Mutating a minibinder against a Flavobacteriaceae cysteine-rich secretory family protein

The target is a cysteine-rich secretory protein family member from Flavobacteriaceae, possibly a single domain of it. The site spans helices, strands and loops, and mixes aromatic side chains with polar and charged groups.

Target sequence: MKRVALITCLLTLNIMITSCSTEAPETELILVENVASLEEIKSIEIEILELINAYRITKDLSVLLKNEQIRTQTAKHTNYMITNESASHDNFFIRKSYLITHASANKVSENVACGYSNAQSVFNAWLNSETHRLNIEGDYTHFNITAEQDNNDKWYFTNIFMNTNN

Starting binder: SLAERILELSEKLNPELIQAIEDIENGDYPFGWEVGGRPPTPADILAQLIKDKPEFFPEEVKELVEEELKKQ

This is the structural model for those sequences.
């Protein structure tokens, strides 16, 4: 049962649901790690962005720069998904229009997810999905992400990529 | 093509519609979303645009996109 669940977790990118692009399997560990360590604790957002750029380097792709106008859009959409209790691309074209107008974007793409408990798990889920992986590998210049938890500690993620004329 | 049919039906073209059609024709599908285990089609992309900005589309364009979705 657990070994089947672990295999299912590795294959979750091949199981698409109608309303959520990627949802974590029930077997994600809920482990409360102590925070008594005085080491700097990276946010899940920073970890995901670093995983993406590390991966892009292994593929001989350029690293992406954070952009704060993207951050305004990822924040709005992650809160929207939390309120609606569903991962979706609702209002994507409104977010794209904003970035074209205010950030000089000429190309925009988006990955969403919910239910993953750490950066590595959501990043692996996106890499195992062709359409999500193609966005991570895309010809972009800038990105950002917002990750937030709902009232049940379920994570929602909005990751946006853009190419700019700048 | 669906994009050409939409352009023929619209007497007042919105710049965002034109840009979306050009992006689709250039193969720029903007989101990592699989519908029923397949990549999104032009109709799926246009359906999302119509959902997001319904005021840009006359009813006959919305019906055309719905028709195309049913063929899938």
């Amino acid at each position: 049962m657990k070994r089947v669940a672990l295999i299912t977790c590795l294959l979750t990118l091949n199981i698409m649901i109608t309303s959520c692009s990627t949802e974590a399997p029930e077997t994600e560990l809920i482990l409360v790690e102590n925070v008594a360590s005085l080491e700097e604790i990276k946010s899940i957002e920073i970890e995901i962005l670093e995983l993406i750029n590390a991966y892009r380097i292994t593929k001989d792709l350029s690293v992406l720069l954070k952009n704060e106008q993207i951050r305004t859009q990822t924040a709005k959409h992650t809160n929207y998904m939390i309120t609606n209790e569903s991962a979706s691309h609702d209002n994507f074209f409104i977010r794209k229009s904003y970035l074209i107008t205010h950030a000089s974007a000429n190309k925009v793409s988006e990955n969403v997810a919910c239910g993953y408990s750490n950066a590595q798990s959501v990043f692996n889920a996106w890499l195992n999905s062709e359409t999500h992986r193609l966005n991570i590998e895309g010809d972009y210049t800038h990105f950002n992400i917002t990750a937030e938890q709902d009232n049940n500690d379920k994570w929602y993620f909005t990751n946006i990529f853009m190419n700019t004329n700048n | 093509s669906l994009a050409e049919r939409i352009l023929e039906l619209s007497e007042k073209l919105n710049p965002e519609l034109i840009q979306a059609i050009e992006d689709i024709e250039n193969g720029d599908y903007p989101f990592g979303w699989e519908v029923g285990g397949r990549p999104p089609t032009p109709a799926d992309i246009l359906a999302q645009l119509i959902k997001d900005k319904p005021e840009f589309f006359p009813e006959e364009v919305k019906e055309l996109v719905e028709e195309e979705l049913k063929k899938q």

The binder has 72 residues, and every residue numbered higher here belongs to the target. All structures and outcomes are computed predictions, and none has been confirmed by experiment.

At the start, the binder's third helix lies against target F93, while a binder loop pairs backbones with target E110 through P30 and G32. Each round mutates the running best, initially this design, and is compared with it.

Round 1 makes D28V, F31Y and E34D in that loop. D28 forms a salt bridge with target K107, F31 packs on H89 and F92, and E34 has no steady partner. The modelled interface deteriorates, so the starting design stays. The variant has no reliable placement on the target. Losing the salt bridge or adding a hydroxyl at a packing position could be responsible.

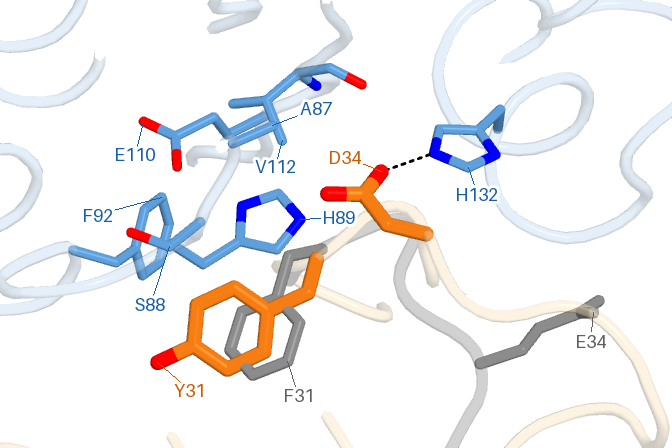
F31Y and E34D near target H89, F92 and E110, with old side chains gray, new ones orange and target residues blue. The close-ups each come from a single predicted structure, whose polar contacts are dashed; the text follows the consensus of the predictions, so the two can differ.

Round 2 tries F31I alone, replacing the ring that rests on target H89 and F92. The modelled interface improves greatly, and this becomes the running best. I31 keeps both partners, and binder E16, L17 and A20 now pack on F93, although the D23 salt bridge to K96 and the packing of P30 and Q48 are lost. The compact, branched side chain probably lets the binder settle differently against the aromatic patch.

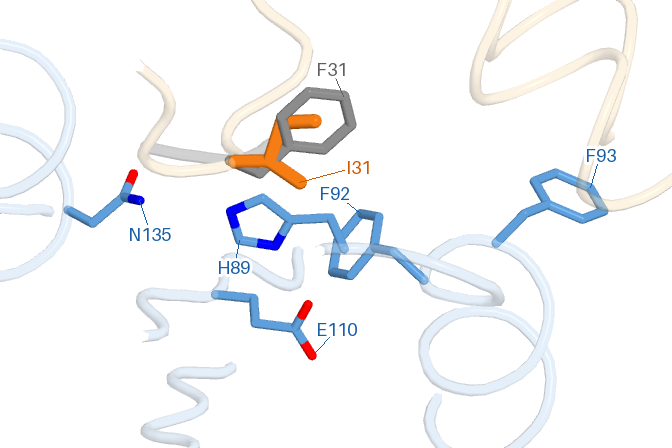
F31I with target H89, F92 and F93.

Round 3 combines L17F, G32D and E34R. L17 packs on target F93, the G32 backbone hydrogen-bonds to H89, H132 and E110, and E34 bonds to S129. The modelled interface deteriorates sharply, leaving no dependable pose. G32D is a plausible culprit, since a backbone held so close may leave little room for a side chain, but it is not isolated here.

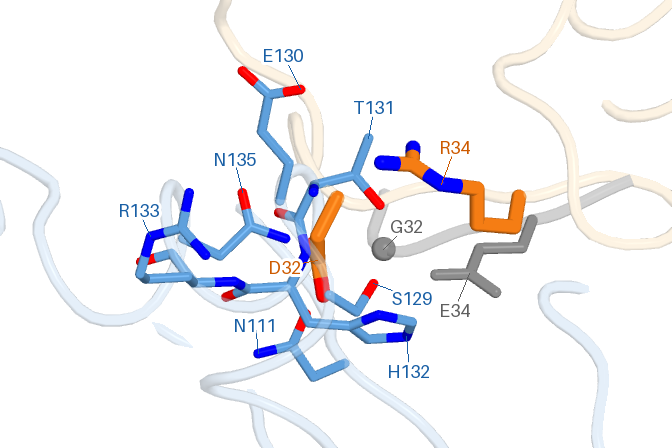
G32D and E34R laid onto the earlier pose, near target S129, T131 and H132.

Round 4 brings E16L, L17G and K51M. E16 packs on target F93 and S97 and hydrogen-bonds to the latter, L17 touches F93, and K51 pairs with D90. Again the modelled interface deteriorates greatly. With no trustworthy pose, I can only note that the new side chains cannot make those polar links, and that glycine tends to loosen a helix.

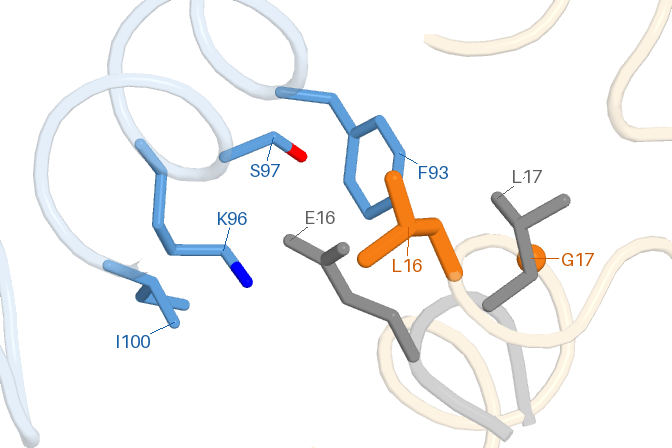
E16L and L17G laid onto the earlier pose, beside target F93 and S97.

In round 5, L17E and L49V replace leucines packed on target F93, and K51Q replaces the lysine paired with D90. The modelled interface deteriorates substantially, and the binder's position becomes uncertain. Thinner nonpolar cover for F93 and the missing salt bridge may both contribute.

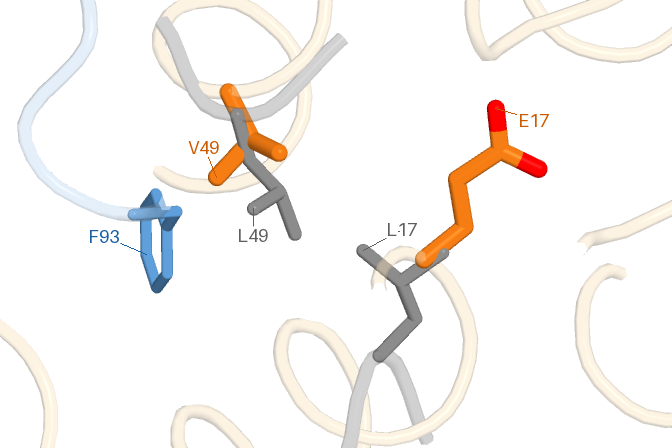
L49V and L17E around target F93.

Round 6 makes only V35E, at a loop residue with no steady target contact. The modelled interface deteriorates markedly, with no convincing pose. The contacts do not explain this, though the valine might help shape the loop.

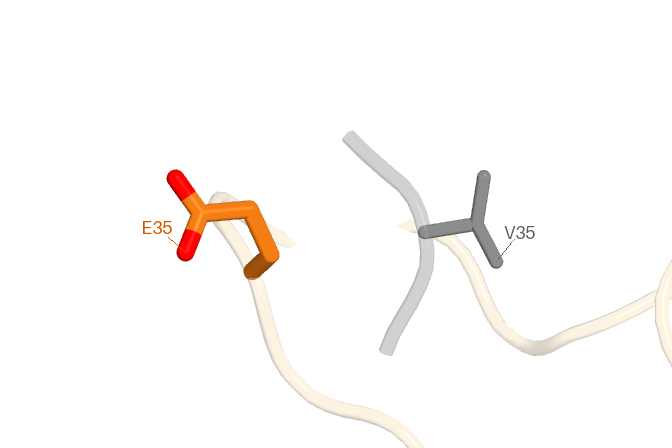
V35E laid onto the earlier pose, with no target residue close enough to draw.

Round 7 tests E16Y, exchanging the glutamate that lies on target F93 and bonds to S97. A large deterioration of the modelled interface follows. No firm placement emerges, and I suspect a rigid ring cannot reproduce the flexible reach of the carboxylate.

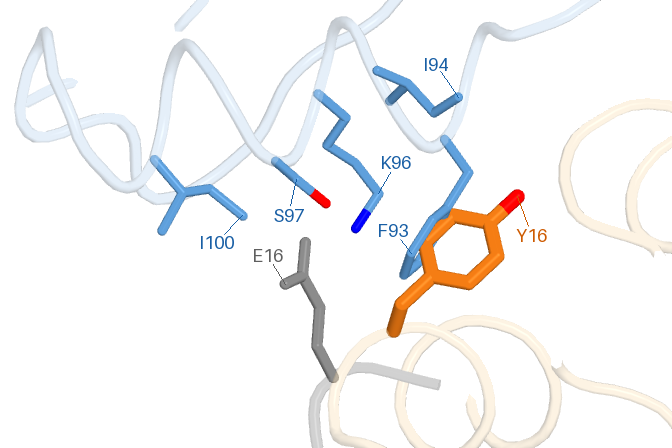
E16Y laid onto the earlier pose, near target F93, S97 and I100.

Round 8 groups I31L, E34S and Q48M. I31 packs on target H89 and F92, E34 hydrogen-bonds to S129, and Q48 to D90. The modelled interface deteriorates heavily, without a reliable pose. Leucine branches differently from isoleucine, serine is short and methionine is a poor hydrogen-bond partner, so any of them could matter.

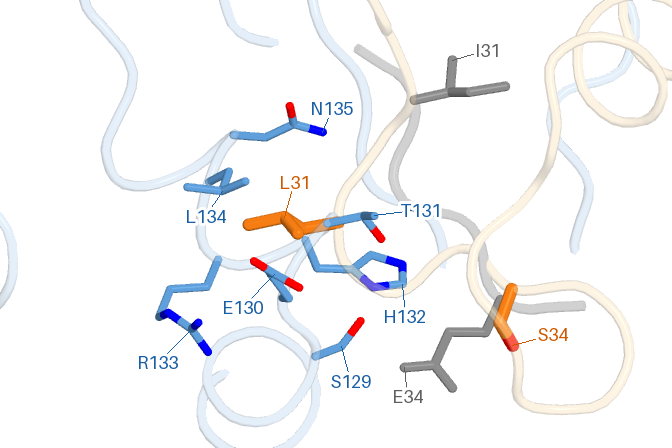
I31L and E34S laid onto the earlier pose, near target S129, H132 and N135.

Round 9 changes Q48R, D52N and K53F. Q48 bonds to target D90 and K53 packs on F93, while D52 packs on N91 and F93 and hydrogen-bonds to the backbone of N91, F92 and F93. Here too the modelled interface deteriorates greatly and the pose is unresolved. A carboxylate suits a row of backbone NH groups better than an amide does, which makes D52N a suspect, though an unproven one.

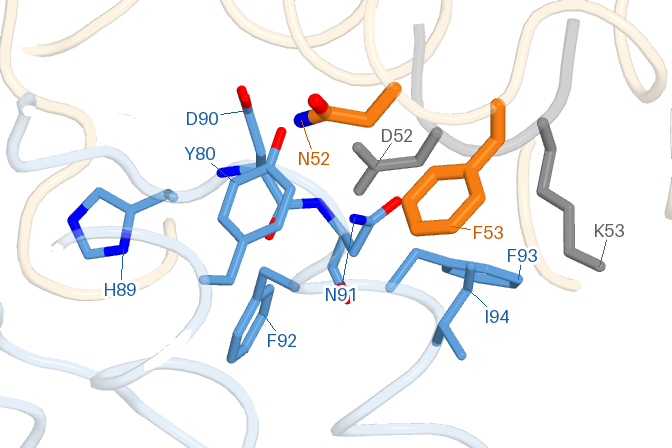
D52N and K53F laid onto the earlier pose, beside target N91, F92 and F93.

Round 10 makes G32Q alone, where the binder backbone bonds to target H89, H132 and E110. The modelled interface deteriorates steeply, and the model cannot place the binder with confidence. Together with the G32D variant, this suggests a need for glycine's small size or backbone freedom.

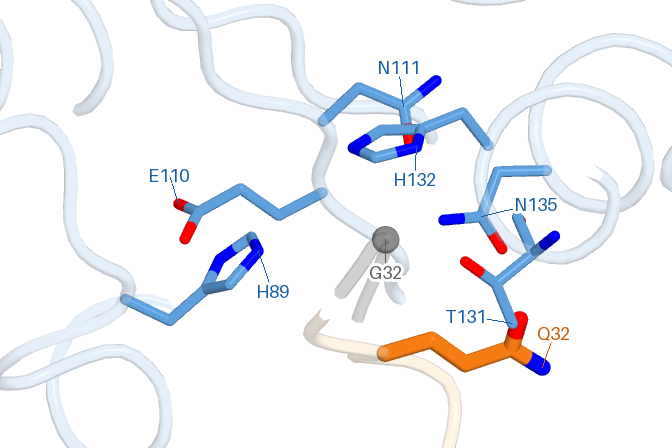
G32Q laid onto the earlier pose, among target H89, E110 and H132.

Round 11 tries Q48I, at the glutamine bonded to target D90. The modelled interface deteriorates by a wide margin, with no settled pose. Isoleucine cannot make that bond, but the methionine and arginine variants also fared poorly, albeit with other mutations, so glutamine's shape may count along with its polarity.

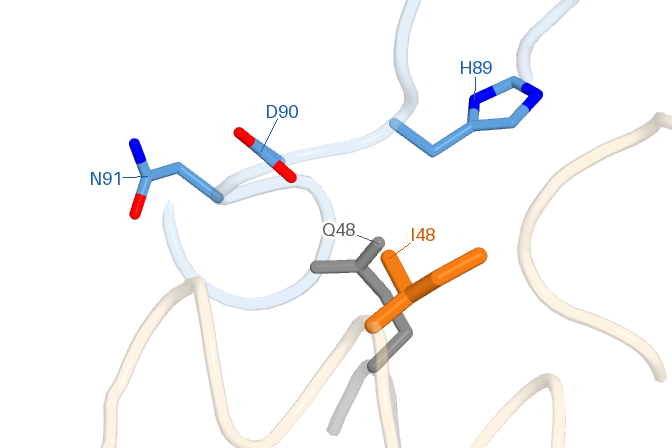
Q48I laid onto the earlier pose, near target H89, D90 and N91.

Round 12 makes E16N, shortening and neutralizing the side chain that meets target F93 and S97. The modelled interface deteriorates strongly. N16 holds no steady contact. Taken with the leucine and tyrosine variants, this points to a need for glutamate's combination of length and charge.

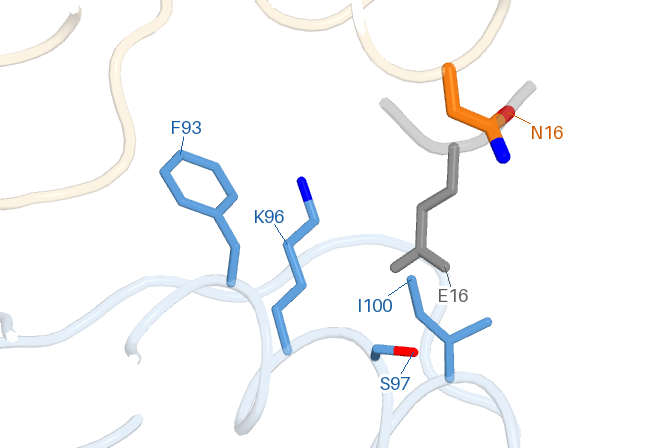
E16N with target F93, K96, S97 and I100.

Round 13 combines I31N, W33H and Q48Y. I31 sits on target H89 and F92, the W33 backbone bonds to T131, and Q48 bonds to D90. The modelled interface deteriorates severely, and no credible pose remains. A polar amide at the packing position and the loss of Q48 are both possible causes.

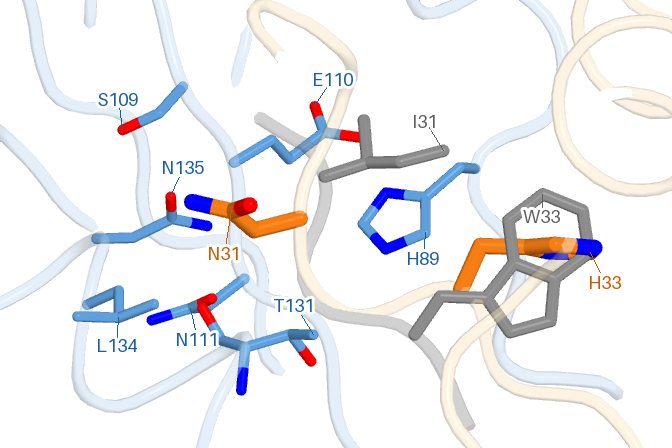
I31N and W33H laid onto the earlier pose, near target H89, E110 and T131.

Round 14 tests L49E, at a leucine packed on target F93. The modelled interface deteriorates considerably. E49 still touches F93, and binder P30, P39 and I45 gain packing, but E16 and L17 leave F93 and E16 loses its bond to S97. A charge beside the ring probably displaces the neighbouring helix, and the valine variant hints that leucine's length matters too.

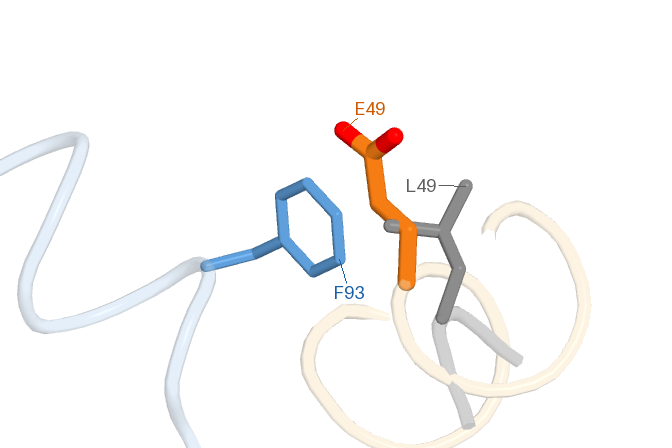
L49E against target F93.

Round 15 makes A20V, enlarging another side chain on target F93. The result is a large deterioration of the modelled interface, with no secure placement. Valine's branching close to the backbone may crowd the ring or strain the helix.

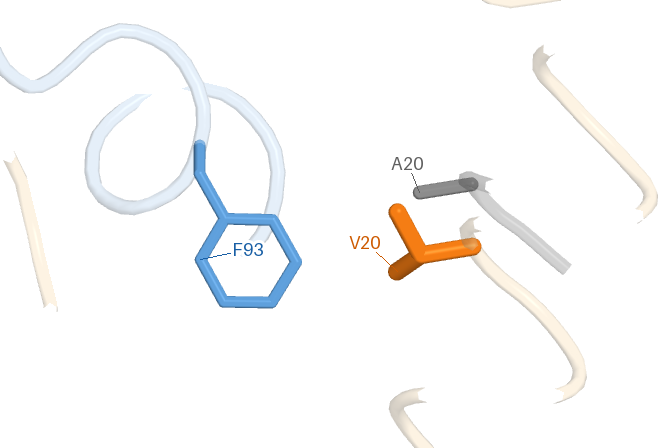
A20V beside target F93.

Round 16 brings A20D, W33P and P39E. A20 packs on target F93, the W33 backbone bonds to T131, and P39 has no steady partner. The modelled interface improves greatly, and all three mutations enter the running best. D20 keeps F93 and adds a salt bridge to K96, while P33 packs on H132 and bonds to it through the backbone. E39 hydrogen-bonds to S129 and to the side chain and backbone of T131, and packs on E130 despite their like charges.

Elsewhere, binder E16 trades F93 for I100, L17 and Y29 lose their aromatic partners, P30 regains F92 and P40 meets T131. The new polar links plausibly anchor both ends of the site, but no single mutation can be credited.

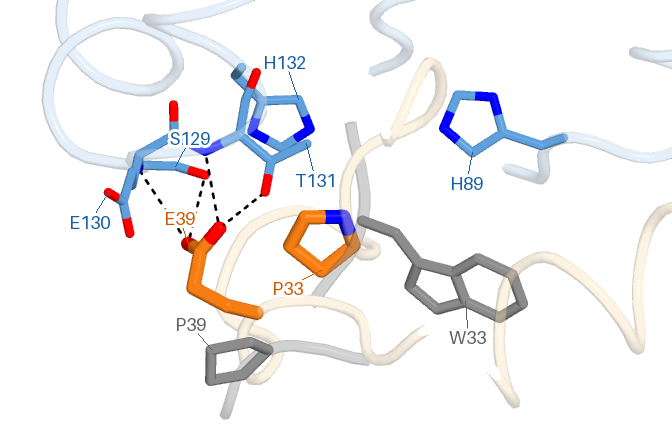
P39E and W33P with target S129, E130, T131 and H132.

Round 17 makes I31N alone, at the residue packed on target H89 and F92. The modelled interface deteriorates sharply. N31 has no steady contact, and binder E39 loses its E130 packing and its bond to the T131 backbone. Well-fitted nonpolar packing at position 31 seems to steady the rest of the loop.

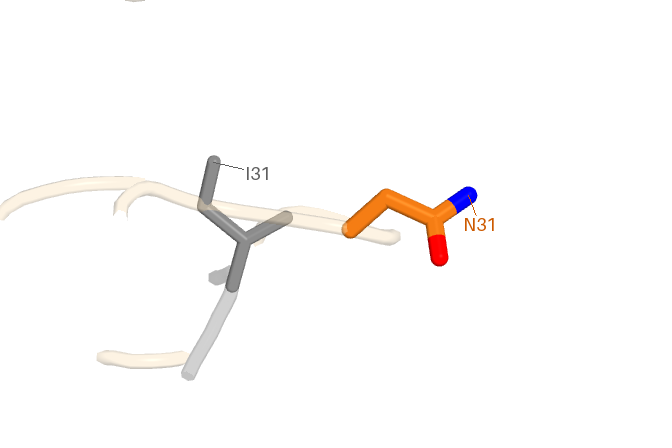
I31N with the old binder laid onto the new pose, and no target residue close enough to draw.

Round 18 combines Y29I, P33I and E34R. Y29 grazes target T131 and N135, P33 packs on and bonds to H132, and E34 just brushes A87. The modelled interface is essentially unchanged, and the running best stays. I29 makes the same faint contacts, I33 and R34 only skim H132, and binder E39 no longer packs on E130. These positions appear tolerant in this background, so proline at 33 is probably not essential.

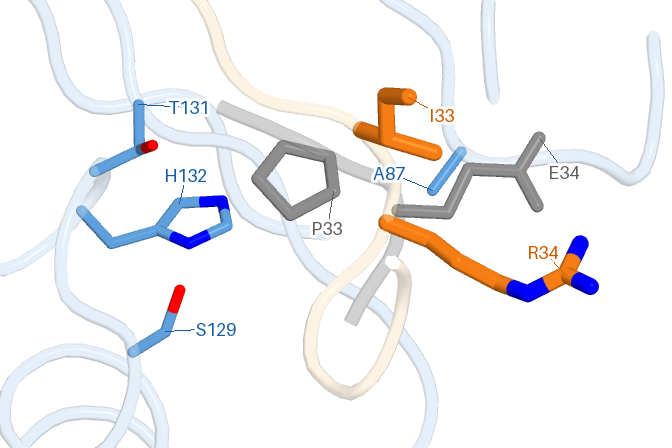
P33I and E34R near target A87, S129, T131 and H132.

The best design overall comes from round 16 and carries A20D, F31I, W33P and P39E. Its modelled interface is confidently placed and greatly improved over the start.

Final binder: SLAERILELSEKLNPELIQDIEDIENGDYPIGPEVGGREPTPADILAQLIKDKPEFFPEEVKELVEEELKKQ

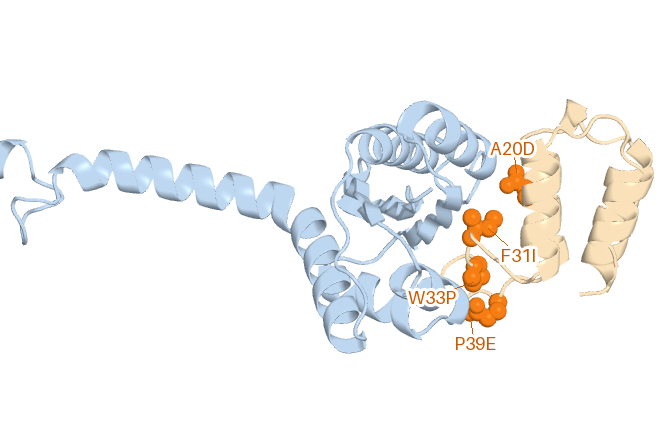
The final complex, with the target pale blue, the binder pale orange and side chains that differ from the start as orange spheres.

For this target, the predictions favor nonpolar packing on the aromatic patch: isoleucine at binder position 31 against H89 and F92, and leucine at 49 on F93, supported by I45. They favor glycine at 32, in a loop whose backbone meets H89 and E110, along with glutamine at 48 and valine at 35, which finally packs on Y116.

Around that core they favor matched polar partners, notably a glutamate at 16 reaching S97. Aspartate at 20 by K96, glutamate at 39 by S129 and T131, lysine at 51 by D90 and aspartate at 52 against the N91 to F93 backbone also fit, though none is tested alone. Positions 29, 33 and 34 look more forgiving in the final design. The predictions argue against a polar side chain at 31, anything larger than glycine at 32, an acid at 35 or 49, valine at 20, and a shorter or aromatic replacement at 16.